# Side-chain preferences of a minibinder against an FHA domain containing protein

A leucine on one of the target's β-strands serves a double purpose at this site: its backbone pairs with a strand of the binder, and it also lies against a phenylalanine from a binder helix. The target is an FHA domain containing protein, possibly represented here by a single domain, and the binder is a 74-residue minibinder. All structures and binding effects described here come from computation, and none has been measured.

Target sequence: MNTTTWDDISDTTQPMRYTLALSDGQRYALTTPTLIGRNPQRDSGEESFTRIVIRDPDRTVSKTHLLIAVDSAGPYVVDRHSTNGTVVTLPDHQQILCGPGQRVRFSPGTTILFGQFTLTVELHR

Starting binder sequence: DNEEFLKEFKTPHITLYVYHHPNGSFMFTLRLKGDEKEMKKEFKKIAKDFYKKFKSKKELKILIRFFKRALKNR

The two are predicted to dock like this:
């Protein structure tokens, strides 16, 4: 028997946790790639993706508007060819109009605008 | 994704970075600082220079809409 593990001595074993907060009041842990839209549809290979449905009678949000996810380099957003676009406002107030299909990296505390809605991503230790 | 940096347009109150995505579309980043009246004058020059460089009316329209949105979201 005989276990000696890094867990006994390492700060790096603490998981990073990201949470989504949407302007319509919805909140989620951001643990899996997440599609957001009025009726988000998974593409092939996305069977495990989370879907967040936005109730948007004014139809300012596309059916599948954006993908938001975390990988080893941190959080990113991908505009899914939305009609009204996706705008990232960084904490230093720089604004990025996402190119469709591009992974756009951002820091926690960033606000993402999609249609008449916003979301923020916060990091917790 | 491997965006390619294409051009920086900078005035006293505006910094615009333009990138090109392999799918043929542009990505824009914009930093606005200071008075709206000055920024509007400066953006007219940026828009003119952008069109001279890239010759795309479609992308110019996108950039103009983005600038107007960015002003409102300050």
């Amino acid at each position: 028997m005989n276990t000696t593990t890094w867990d006994d001595i390492s700060d790096t074993t603490q998981p990073m946790r990201y949470t989504l907060a949407l302007s319509d009041g919805q909140r989620y842990a951001l643990t899996t790639p997440t599609l957001i839209g009025r009726n988000p549809q998974r593409d092939s290979g996305e069977e495990s993706f989370t879907r967040i449905v936005i109730r948007d009678p004014d139809r300012t949000v596309s059916k599948t508007h954006l993908l938001i996810a975390v990988d080893s380099a941190g959080p990113y957003v991908v505009d899914r060819h939305s009609t009204n676009g996706t705008v990232v406002t960084l904490p230093d107030h720089q604004q990025i109009l996402c190119g469709p299909g591009q992974r756009v990296r951002f820091s926690p505390g960033t606000t993402i605008l999609f249609g008449q809605f916003t979301l923020t991503v916060e990091l917790h230790r | 994704d491997n965006e390619e940096f294409l051009k920086e347009f900078k005035t006293p109150h505006i910094t615009l970075y333009v990138y090109h995505h392999p799918n043929g579309s542009f990505m824009f980043t914009l930093r606005l600082k200071g008075d709206e009246k000055e920024m509007k004058k400066e953006f007219k020059k940026i828009a003119k220079d952008f069109y001279k460089k890239f010759k795309s009316k479609k992308e110019l329209k996108i950039l103009i809409r983005f600038f107007k949105r960015a002003l409102k979201n300050r």

In the starting model, F28 and L30 of binder strand 3 form backbone hydrogen bonds with that leucine, L97, and with target Q95. Binder helix 2 lies alongside, reaching target N84 and V87, while binder H21 and N23 meet the target loop containing P100 and Q102. Each step makes one mutation in the current lead, the best design up to that point, and is judged against it.

## 1. R31L

Binder R31, on strand 3, forms a salt bridge with target D92 and a hydrogen bond to its backbone. Replacing it with leucine is computed to be strongly unfavorable. The variant cannot be placed on the target with confidence. Leucine has neither a charge nor a side-chain hydrogen bond donor, so the likely cause is the loss of a polar anchor.

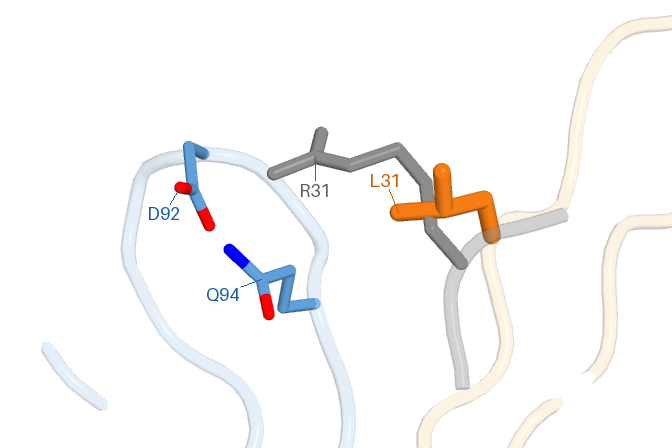
The R31L site with target D92 and Q94, showing the old side chain in gray, the new one in orange and target residues in blue. The close-ups each come from a single predicted structure, whose polar contacts are dashed; some don't hold up in repeat predictions, and the text doesn't count them.

## 2. F66H

This step puts histidine in place of binder F66, the helix 2 residue that rests against target V87, Q95, I96 and L97. The modelled interface deteriorates sharply, and no reliable binding geometry emerges. A smaller, more polar ring is probably a poor partner for this largely hydrophobic patch.

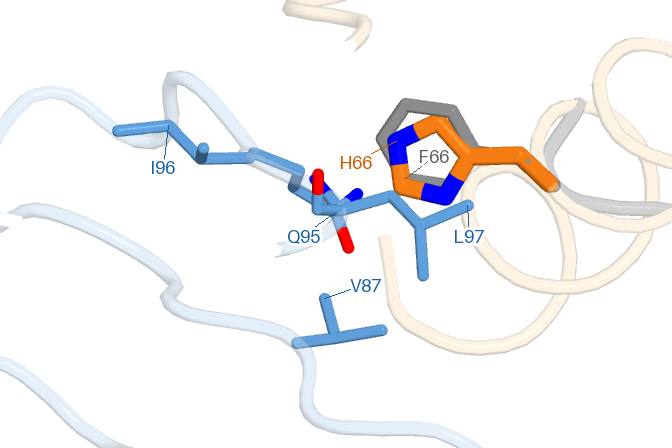
F66H laid onto the earlier design's pose, with target V87, Q95, I96 and L97.

## 3. R31Y

Tyrosine now replaces binder R31, the charged partner of target D92. The mutation is predicted to diminish binding greatly, so the starting design remains the current lead. The arrangement of the complex becomes uncertain. Tyrosine can donate a hydrogen bond but is neutral, like leucine, which suggests that the positive charge matters here.

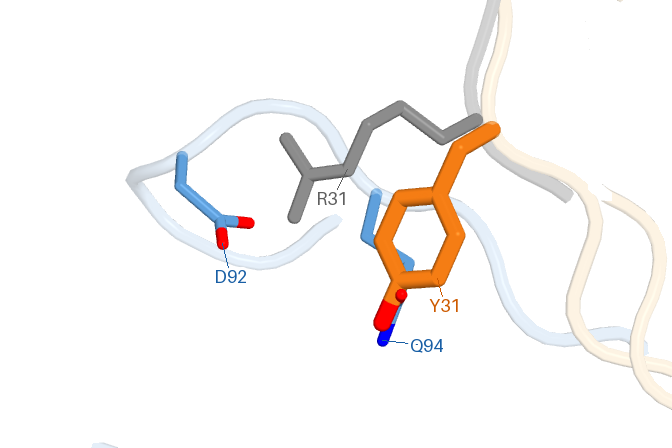
R31Y beside target D92 and Q94.

## 4. R69I

Binder R69, on helix 2, donates a hydrogen bond to the backbone of target N84. With isoleucine in its place, the modelled interaction gets much stronger, and the variant becomes the current lead.

I69 only grazes target N84, V87 and L113, but other contacts appear: binder F28 packs against target L97, and binder R65 both rests on N84 and hydrogen bonds to it. A compact nonpolar residue plausibly suits the surface at V87 and L113 better than arginine does, while leaving N84 free for R65. Much of the benefit may therefore be indirect.

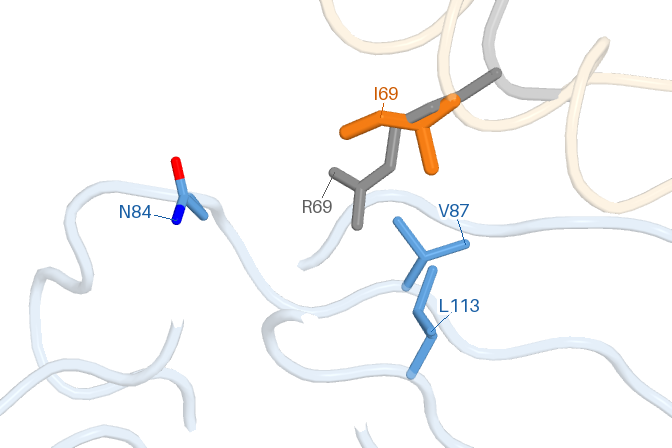
R69I with target N84, V87 and L113.

## 5. R65H

Histidine is substituted for binder R65, the helix 2 residue that now lies against target N84 and hydrogen bonds to it. The change is computed to be unfavorable and is not kept. H65 makes a hydrogen bond to the N84 backbone, but the packing against N84 is gone, as is that of binder F28 against target L97. The short, mostly neutral ring may lack the reach or charge that this position favors.

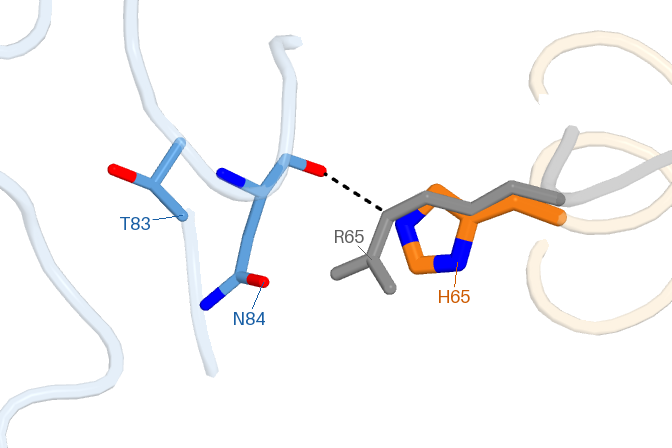
R65H next to target T83 and N84.

## 6. A70S

In the current lead, A70 of helix 2 makes only light contact with target Q95. When it becomes serine, the modelled interface deteriorates severely.

S70 does form a hydrogen bond to Q95. However, binder T29 loses its packing against target I96, and binder R31 loses its hydrogen bond to the backbone of target D92. Accommodating the hydroxyl may shift the binder enough to disturb strand 3, so that a new hydrogen bond costs more than it returns.

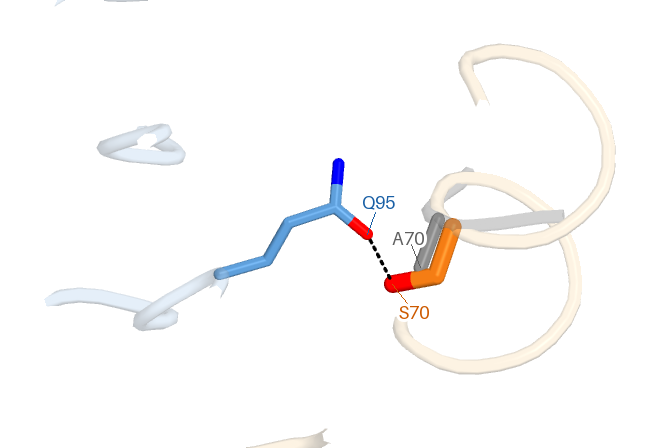
A70S and target Q95.

## 7. F66L

Binder F66, seated on target V87, Q95, I96 and L97, is changed to leucine. The modelled interaction gets far weaker, and the variant has no dependable placement on the target. Because leucine is also nonpolar, hydrophobicity alone seems insufficient. The patch may need the broad, flat face of a phenyl ring.

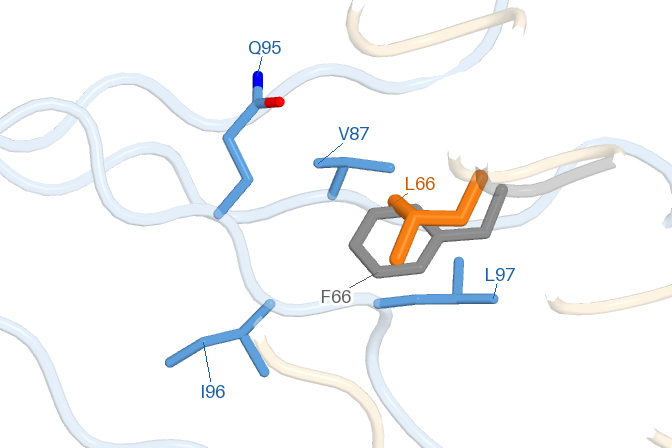
F66L with target V87, Q95, I96 and L97.

## 8. L30F

Binder L30, on strand 3, pairs with target Q95 backbone to backbone. Enlarging it to phenylalanine is predicted to diminish binding, and leucine stays. The backbone hydrogen bond survives, but binder F28 no longer packs against target L97, nor binder R65 against target N84. The extra bulk perhaps alters how the binder's strand and helix sit together.

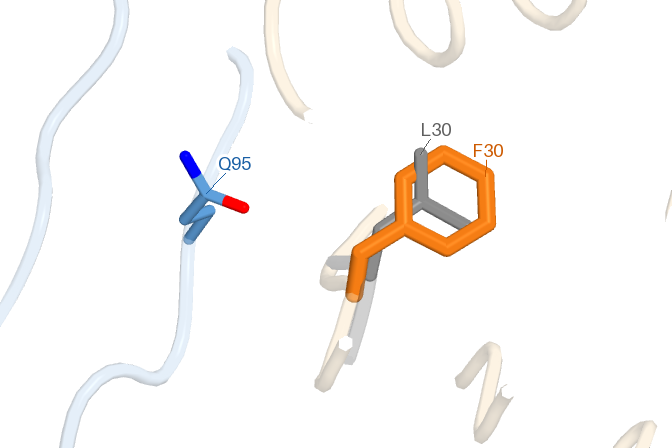
L30F alongside target Q95.

## 9. F66Y

Mutation to tyrosine adds a hydroxyl to binder F66, whose ring covers target V87, Q95, I96 and L97. This is computed to be highly unfavorable. No trustworthy model of the complex results, so the cause can only be inferred: the hydroxyl may not fit, or may be buried without a hydrogen bonding partner.

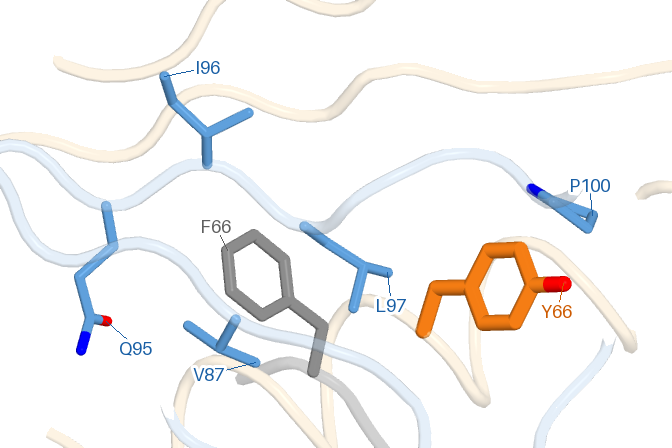
F66Y with target V87, Q95, I96, L97 and P100.

## 10. R74F

The binder's C-terminal residue, R74, lies in a loop and just brushes target Q95. With phenylalanine there, the modelled interface deteriorates greatly. F74 finds no consistent contact with the target, and the packing of binder F28 against target L97 is lost. These modest changes do not readily explain so large an effect.

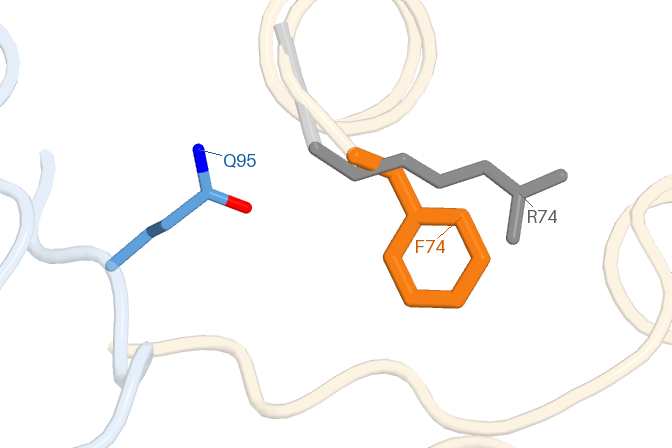
R74F shown with target Q95.

## 11. F66Q

Glutamine takes the place of binder F66 over target V87, Q95, I96 and L97. The mutation is predicted to diminish binding severely, and the current lead still differs from the start only by R69I. The variant's position on the target is unresolved. A flexible polar amide presumably cannot reproduce the rigid, nonpolar surface of phenylalanine.

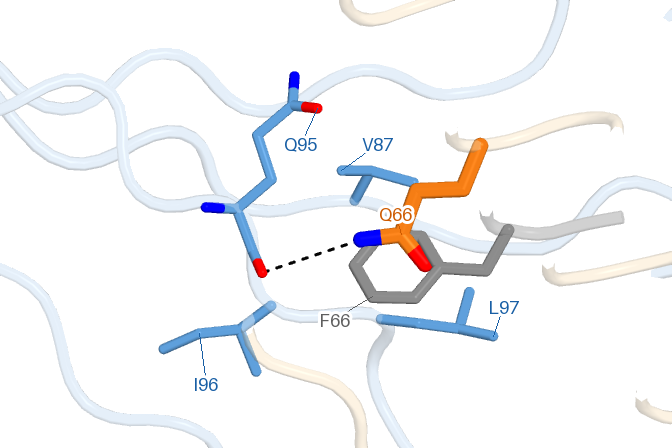
F66Q with target V87, Q95, I96 and L97.

## 12. S25A

Binder S25, on strand 3, sits against target P100 and is changed here to alanine. Predicted binding is essentially unchanged, and the current lead keeps serine. A25 makes the same contact with the proline, which suggests that a small side chain is enough and that the hydroxyl contributes little.

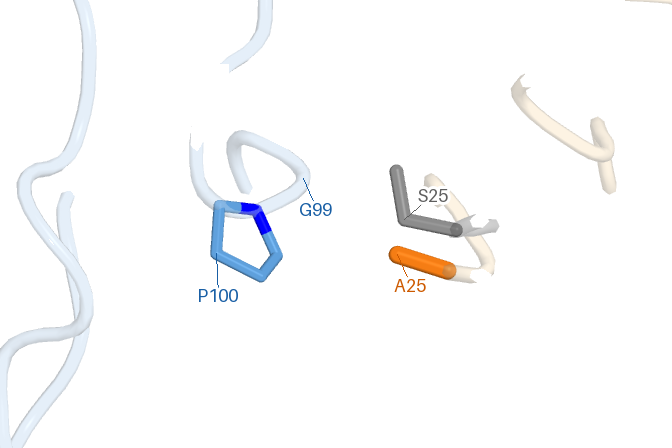
S25A beside target G99 and P100.

## 13. I69V

Binder I69, in glancing contact with target N84, V87 and L113, is shortened to valine. The modelled interaction is about as strong as before, so isoleucine is retained. V69 still lightly touches V87 and L113, though no longer N84. Either branched, nonpolar side chain appears to serve at this position.

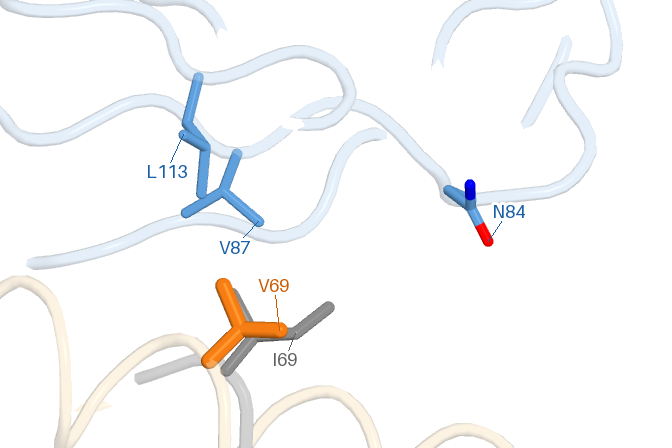
I69V with target N84, V87 and L113.

## 14. I62R

Arginine replaces binder I62, a helix 2 residue that scarcely reaches target L97. The modelled interface improves, and the mutation joins R69I in the current lead.

R62 lies against L97 and hydrogen bonds to the backbone of target C98. Binder I69 also settles onto target V87, although binder R65 loses its packing against target N84. Arginine probably suits this spot because its long aliphatic stem can cover the leucine while its polar tip reaches a backbone carbonyl.

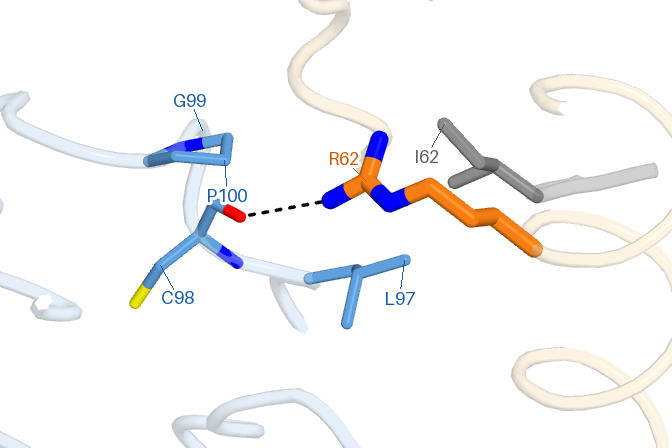
I62R with target L97, C98, G99 and P100.

## 15. H21V

On binder strand 2, H21 rests against target Q102. Exchanging it for valine is predicted to boost binding, and this variant becomes the current lead.

V21 contacts target G99 as well as Q102. Elsewhere, binder N73 gains a hydrogen bond to target Q95, while binder M27 gives up its packing against Q102. A compact residue may fit more closely against the loop at the glycine, and valine's preference for β-structure may also steady the binder's strand.

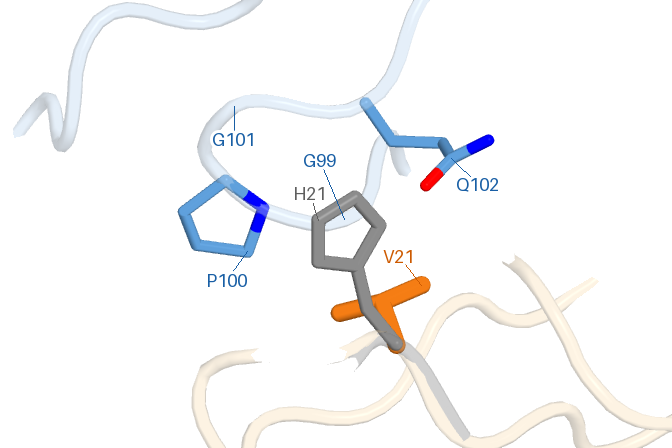
H21V with target G99, P100, G101 and Q102.

## 16. R65K

Binder R65, which in the current lead again rests on target N84, is changed to lysine. The exchange is computed to be roughly neutral and is not carried forward. K65 packs against N84 and hydrogen bonds to it. Together with the histidine result, this points to a preference for a long, flexible, positively charged side chain.

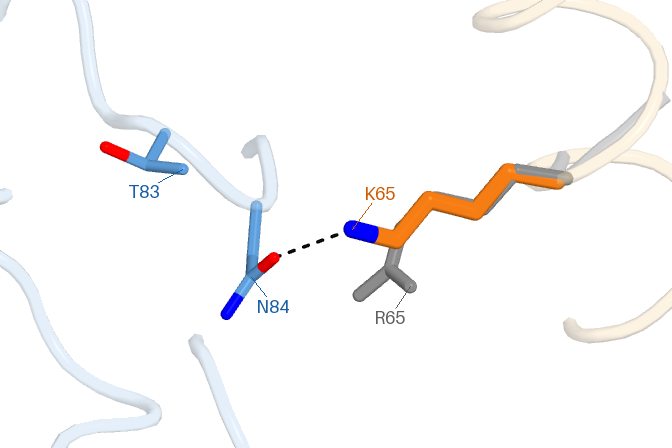
R65K next to target T83 and N84.

## 17. N2S

Serine replaces N2, which lies in the binder's N-terminal loop and makes marginal contact with target Q102. The modelled interface neither improves nor deteriorates appreciably, and asparagine stays. S2 touches Q102 just as lightly, consistent with a peripheral position that contributes little.

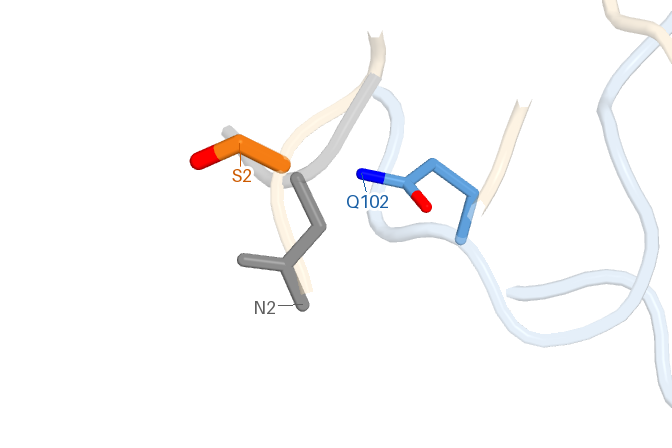
N2S and target Q102.

## The best design and what the target favors

The best design of the series is the variant from step 15, which carries H21V, I62R and R69I. Its interface is modelled with confidence, and its predicted binding is far better than that of the starting design.

Final binder sequence: DNEEFLKEFKTPHITLYVYHVPNGSFMFTLRLKGDEKEMKKEFKKIAKDFYKKFKSKKELKRLIRFFKIALKNR

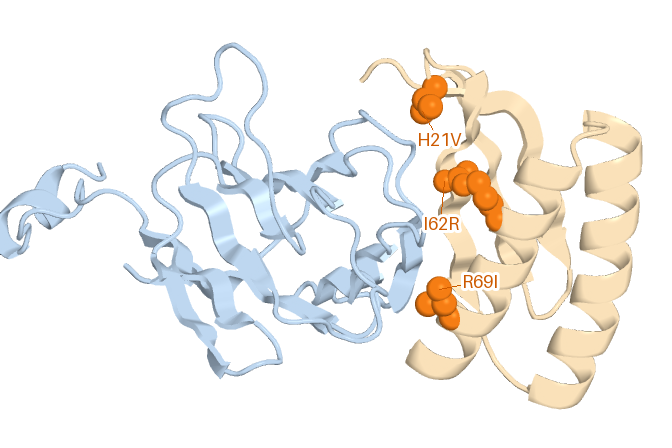
The whole final complex, with the target in pale blue, the binder in pale orange and the side chains that differ from the start as orange spheres.

The predictions favor a binder that pairs a strand with target Q95 and L97, here through the backbones of L30 and F28, while binder M27 and T29 cover target I96. Two side chains appear to anchor this arrangement. Binder position 66 favors phenylalanine on the patch formed by target V87, Q95, I96 and L97, and position 31 favors arginine opposite target D92.

Around these anchors, the models prefer isoleucine or valine at binder position 69, facing target V87 and L113, and arginine at position 62, reaching target L97 and the C98 backbone. They also favor a compact valine at position 21, against target G99 and Q102, and arginine or lysine at position 65, beside target N84. Binder positions 2 and 25 tolerate the small substitutions tried.

The predictions argue against neutral replacements for binder R31 and against even close relatives of F66. They also disfavor histidine at position 65, arginine at 69, serine at 70, and phenylalanine at 30 or 74. Above all, they favor added contacts that leave the strand pairing and both anchors undisturbed.